Student: The target is a bacterial protein, the cytotoxic translational repressor of a toxin-antitoxin stability system.

Target sequence: MNSIQWTAKATKQLRKLKNTAMQKRIYTETQALANFPNCAKIKKLTDTERDYRLRIGDYRVFFSVDGAVRIICIEEVKKRDERT

Starting 93-residue minibinder: GREEREREIARLRRRYRERFRRVRTADELLRTLREARRELRAEGVSPMPDRRFRELLREIEAERARPRVSRQLVASVLEEVENDVWQLWLASQ

Predicted complex (target, then binder):
């Protein structure tokens, strides 16, 4: 199982939602990445700093994976932009 | 219950703020950071990334020659600790 680490940036982004139910949902579903890659709603990215994206409702959680030490680092929590 | 747990977390947050406010030297900051990290790991908190922890260690080391550690560095370390405490609060909800 993977260890999960949260960046200060991702934590600040999650706290800014000001919606405890959604914050808890995002946190809980993100902690399930301990079972990565046996997870749903994941897309692999070509970004140099963000290896994958986890979709949770209108939000996306971006994370990187260090498979050698089984560490998942939560890099960002962002709301989906529908108007690009 | 949840109300009791929330009061425990609020007390913990206040204790960390006070402990970091009293830090004057880089050595005191390092000791306080290591203590907080150990305590929060015992609570089951998902820690800051190892790369961030190593960055903080390097920044603290760079200030060891100073008579007082910068308040900006103390605030940065406290922010990481407060994010960990917030994880405890969220888990209790």
């Amino acid at each position: 199982m993977n260890s999960i680490q949260w960046t200060a940036k991702a934590t600040k982004q999650l706290r800014k939602l000001k919606n405890t139910a959604m914050q808890k949902r995002i946190y809980t579903e993100t902690q399930a990445l301990a079972n990565f890659p046996n997870c749903a709603k994941i897309k692999k990215l070509t970004d140099t700093e963000r290896d994958y994206r986890l979709r949770i409702g209108d939000y996306r959680v971006f994370f990187s994976v260090d498979g050698a030490v089984r560490i998942i680092c939560i890099e960002e929590v962002k709301k989906r932009d529908e108007r690009t | 219950g949840r109300e009791e747990r929330e009061r425990e977390i609020a007390r913990l947050r206040r204790r960390y703020r006070e402990r970091f406010r009293r830090v004057r030297t880089a050595d005191e900051l390092l000791r306080t950071l290591r203590e907080a990290r150990r305590e929060l790991r015992a609570e089951g908190v998902s820690p800051m990334p190892d790369r961030r922890f190593r960055e903080l260690l390097r920044e603290i080391e760079a200030e060891r020659a100073r008579p007082r550690v910068s308040r900006q560095l103390v605030a940065s370390v406290l922010e990481e600790v407060e994010n960990d405490v917030w994880q405890l609060w969220l888990a209790s909800q």

Where is the site?

Tutor: It spans a helical face of the target, including T11, R15, Q23 and Y27, and strands carrying Q5, W6, C73 and E75. Every structure and outcome here is computed, with no assay behind it. Each binder mutant is built on and compared with the reference, the best design so far.

Student: Binder E82, in helix 4, has no steady target contact. Is predicted binding worse or better with E82D?

Tutor: Better, so this becomes the reference. D82 forms a salt bridge with target R15. The shorter side chain probably positions the same charge more usefully.

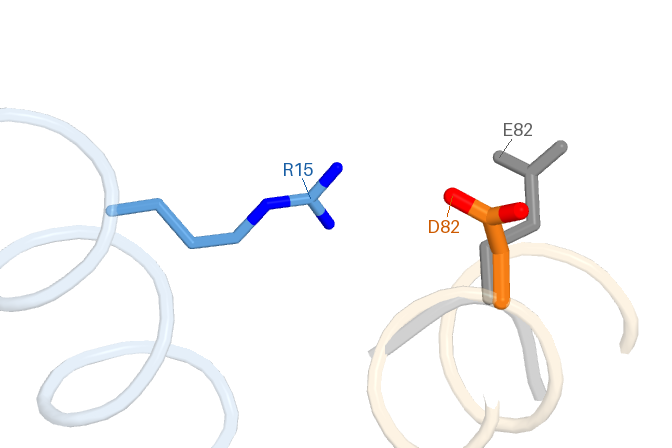
E82D beside target R15, with the old side chain gray, the new one orange and target residues blue. Only one of the repeated predictions is pictured each time, with dashes for its possible hydrogen bonds; only those that persist from model to model count as bonds in the text.

Student: W86, in helix 4, rests against target T11, L14, R15 and Q23. Does binding survive W86Y intact?

Tutor: No, it is predicted to weaken. Y86 keeps T11 and R15 and hydrogen-bonds to Q23, but loses L14. Its smaller ring probably fills this patch less well.

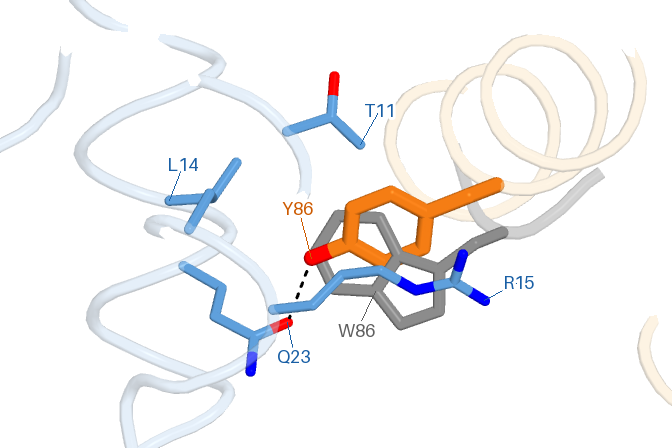
W86Y with target T11, L14, R15 and Q23.

Student: D50, in helix 3, hydrogen-bonds to target Q5 through backbone and side chain. L90, in helix 4, lies against target Q23, K24 and Y27. What is your verdict on D50N/L90M?

Tutor: Unfavourable; predicted binding falls sharply. M90 keeps those neighbours, while N50 only grazes target Q5 and I71. The lost Q5 bonds are a plausible cause, but neither mutation is isolated.

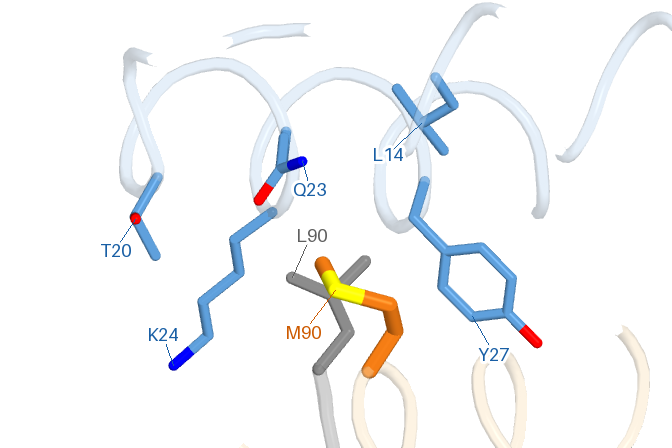
L90M with target L14, T20, Q23, K24 and Y27.

Student: N83, in helix 4, touches target T11 and hydrogen-bonds to R15. Does N83D make a weaker binder?

Tutor: Yes, far weaker in the prediction. An acid near arginine sounds attractive, but this mutant cannot be placed reliably on the target, so there are no contacts to explain the result.

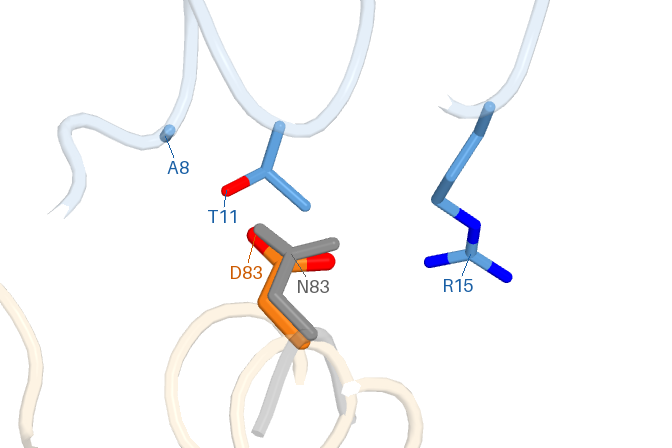
N83D laid onto the reference pose, with target A8, T11 and R15.

Student: Loop residue V45 has no lasting target contact. Does V45F give a better or a worse binder?

Tutor: A worse one, as modelled. F45 merely brushes target Y27, while binder R51 loses its salt bridge to target E75 and D50 loses a bond to target Q5. The bulky ring may unsettle its neighbours.

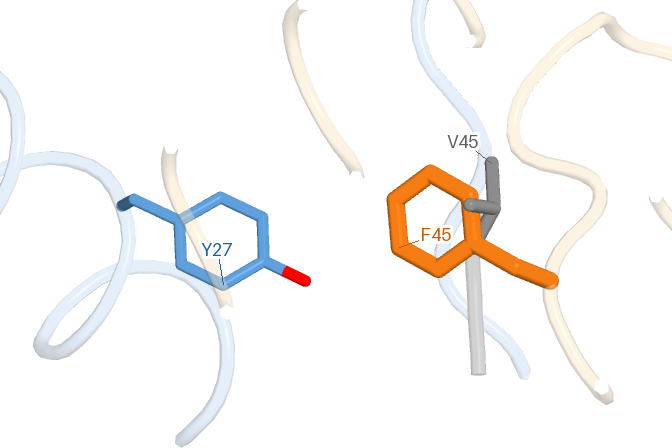
V45F beside target Y27.

Student: Loop residue S46 hydrogen-bonds to target Q31, and R51, in helix 3, pairs with target E75. Is binding worse or better with S46A/R51I?

Tutor: Much worse, by prediction. A46 skims target I4 and Q5, I51 finds no steady partner, and binder P47 and D50 lose their hydrogen bonds to the target strand. Removing two polar side chains may loosen the whole segment.

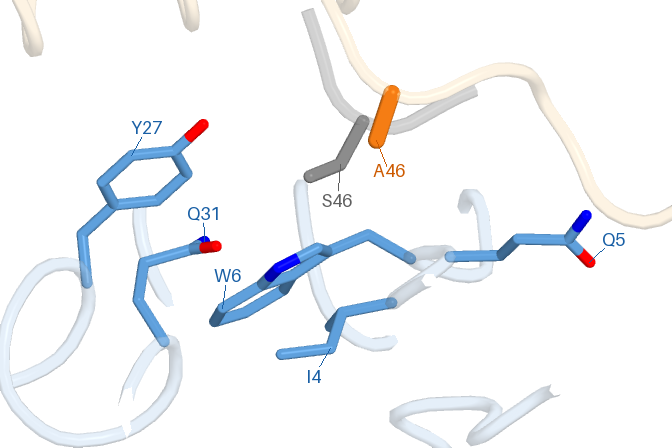
S46A with target I4, Q5, W6, Y27 and Q31.

Student: Starting from those same contacts with target Q31 and E75, does binding survive S46Q/R51Y intact?

Tutor: No, predicted binding weakens greatly. Q46 meets target I4 and W6 and hydrogen-bonds to W6 and Q31, but Y51 hardly reaches E75, and D50 loses a bond to target Q5. The lost salt bridge may outweigh the gains, though the two mutations cannot be separated.

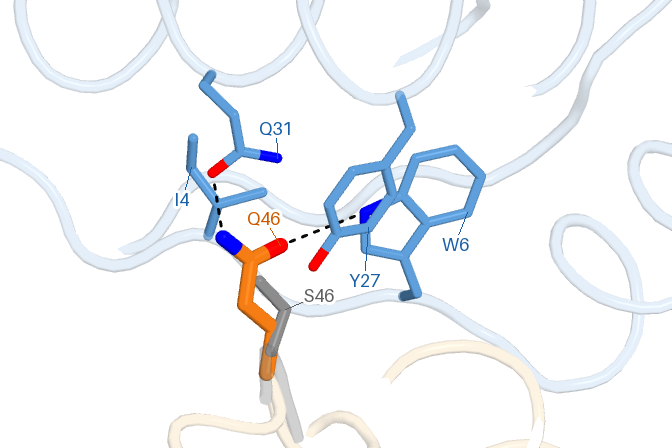
S46Q with target I4, W6, Y27 and Q31.

Student: Loop residue P49 nestles against target W6, T7 and C73. What verdict would you give P49A?

Tutor: Unfavourable; computed binding goes down. A49 keeps T7 and gains a backbone hydrogen bond with W6, but no longer packs against W6 or C73. Proline probably supplies both a snug surface and a stiffer loop.

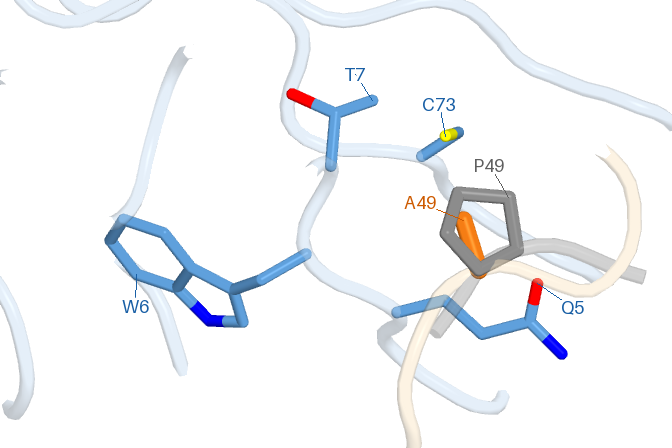
P49A with target Q5, W6, T7 and C73.

Student: R51K keeps the charge that pairs with target E75. Does it make a weaker binder?

Tutor: Yes, it is predicted to be weaker. K51 holds no steady contact, and binder Q87 loses target Y27. Charge alone seems insufficient: arginine's reach and broad hydrogen-bonding tip probably matter.

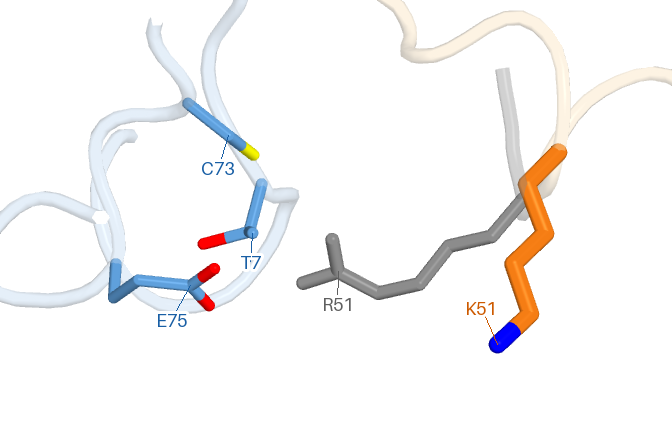
R51K with target T7, C73 and E75.

Student: D50 bonds to target Q5, while the terminal Q93 touches target T20 and bonds to K24 through its backbone. Could you assess whether D50L/Q93Y gives a better or a worse binder?

Tutor: A far worse one, by prediction, with no dependable bound arrangement. Leucine cannot reproduce aspartate's side-chain hydrogen bond, which may contribute, but either mutation could be responsible.

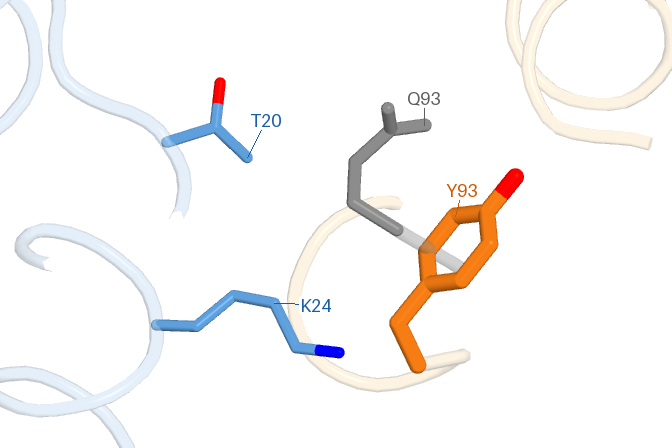
Q93Y laid onto the reference pose, with target T20 and K24.

Student: In the reference, E79 in helix 4 only grazes target K12. Is binding worse or better with E79W?

Tutor: Far worse, as computed. W79 has no stable partner, and the binder's hydrogen bonds to target Q31 and Y27 disappear. An acid near lysine may help even without close contact, or the large ring may be disruptive.

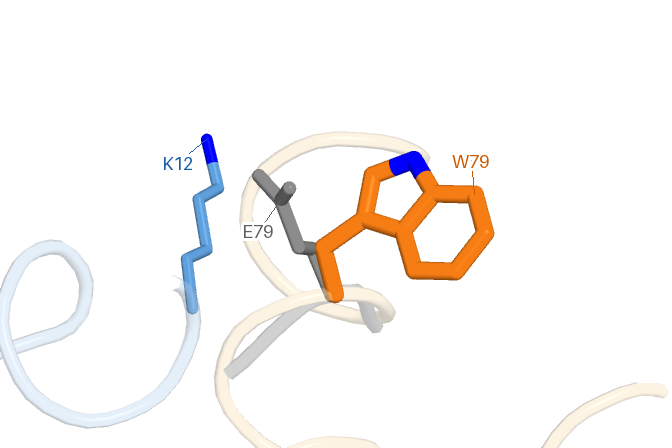
E79W beside target K12.

Student: Loop residue P47 shares a backbone hydrogen bond with target W6. Q87, in helix 4, touches and hydrogen-bonds to target Y27. Does binding survive P47A/Q87L intact?

Tutor: Yes, and it is predicted to improve, so both join E82D in the reference. A47 keeps the backbone bond and adds packing against W6, while L87 meets target W6, T11 and Y27. Binder S46 loses its bond to target Q31. Nonpolar side chains probably suit this aromatic patch, though neither mutation earns the credit alone.

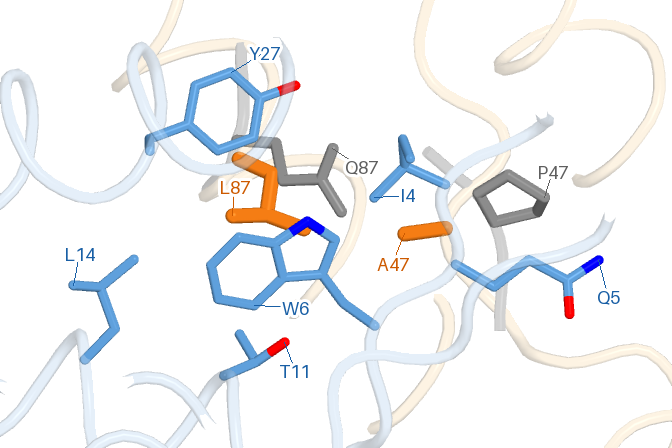
P47A/Q87L with target I4, Q5, W6, T11, L14 and Y27.

Student: Neither E39, in helix 2, nor loop residue R66 steadily touches the target. What is your verdict on E39A/R66A?

Tutor: Unfavourable; expected binding drops. Neither alanine engages the target, and binder E79 even gains packing against target K12. The contacts do not explain this loss.

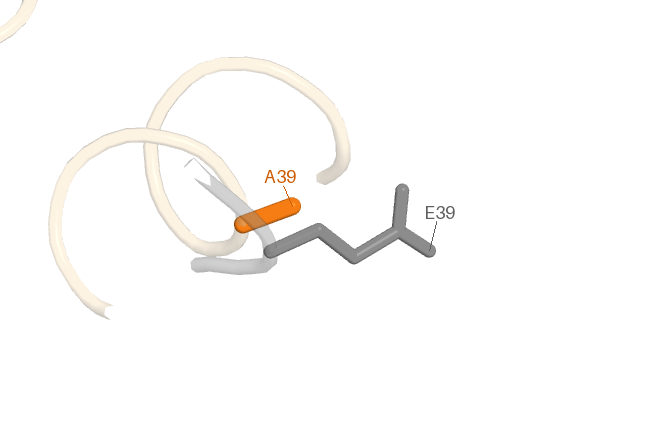
E39A, with no target residue near enough to draw.

Student: E6, in helix 1, has no steady target partner, and N83 still contacts target T11 and R15. Does E6N/N83D weaken this reference?

Tutor: Yes, predicted binding is weaker. N6 stays unengaged, while D83 keeps T11 and forms salt bridges with target K12 and R15. Those attractive contacts leave the drop unexplained, but both mutants containing N83D lose ground.

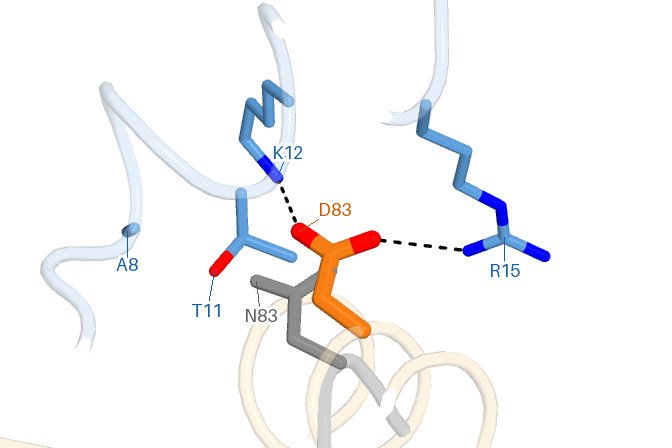
N83D with target A8, T11, K12 and R15.

Student: In the loop, S46 now just brushes target I4 and Q5, and A47 holds target W6. Does S46R/A47T give a better or a worse binder?

Tutor: A worse one, as modelled. R46 only skims target S3, I4 and Q5, and T47 keeps both the backbone bond and the packing with W6. The contacts change too little to show why.

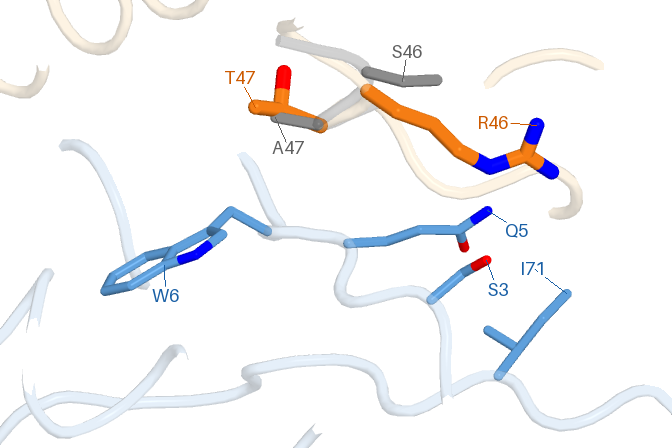
S46R/A47T with target S3, Q5, W6 and I71.

Student: In helix 4, W86 covers target T11, L14, R15 and Q23, and L87 covers target W6, T11 and Y27. Is binding worse or better with W86E/L87A?

Tutor: Much worse, by prediction, and no trustworthy placement emerges. An acid and a methyl group probably cannot replace so much hydrophobic surface.

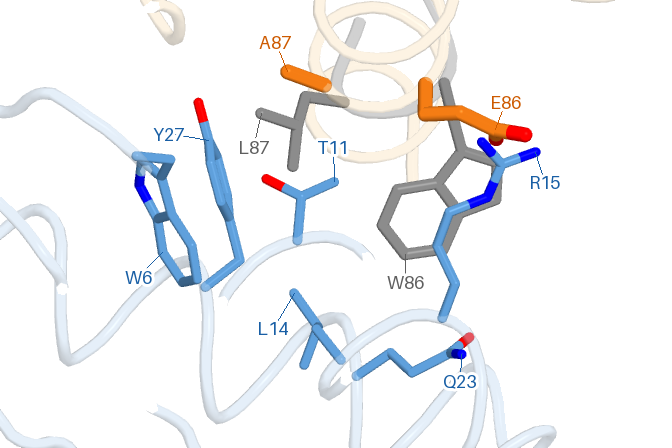
W86E/L87A laid onto the reference pose, with target W6, T11, L14, R15, Q23 and Y27.

Student: Which design is best overall?

Tutor: E82D/P47A/Q87L, which has a confidently modelled interface and far better predicted binding than the start.

Final sequence: GREEREREIARLRRRYRERFRRVRTADELLRTLREARRELRAEGVSAMPDRRFRELLREIEAERARPRVSRQLVASVLEEVDNDVWLLWLASQ

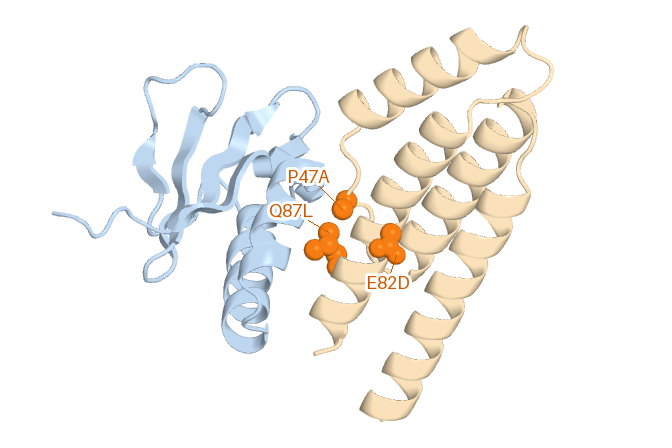
The final complex, with the target pale blue, the binder pale orange and side chains that differ from the start as orange spheres.

Student: What does this target want from a binder?

Tutor: On the binder's helix 4, the predictions favor a hydrophobic core: a large aromatic at W86, with L87 and L90 beside it, covering target W6, T11, L14 and Y27. At its edge they favor acids, E79 and the short D82, which pair with target K12 and R15 in the final design, and a neutral amide at N83.

Along the target's strands, they favor a small A47 whose backbone bonds to target W6, a rigid P49, D50 hydrogen-bonding to target Q5, and R51 reaching target E75, where even lysine falls short.

They argue against bulky aromatics at binder positions 45 and 79, an acid at 83 and smaller side chains at 86. They also caution against treating residues outside the interface, such as the binder's E39 and R66 together, as free to change.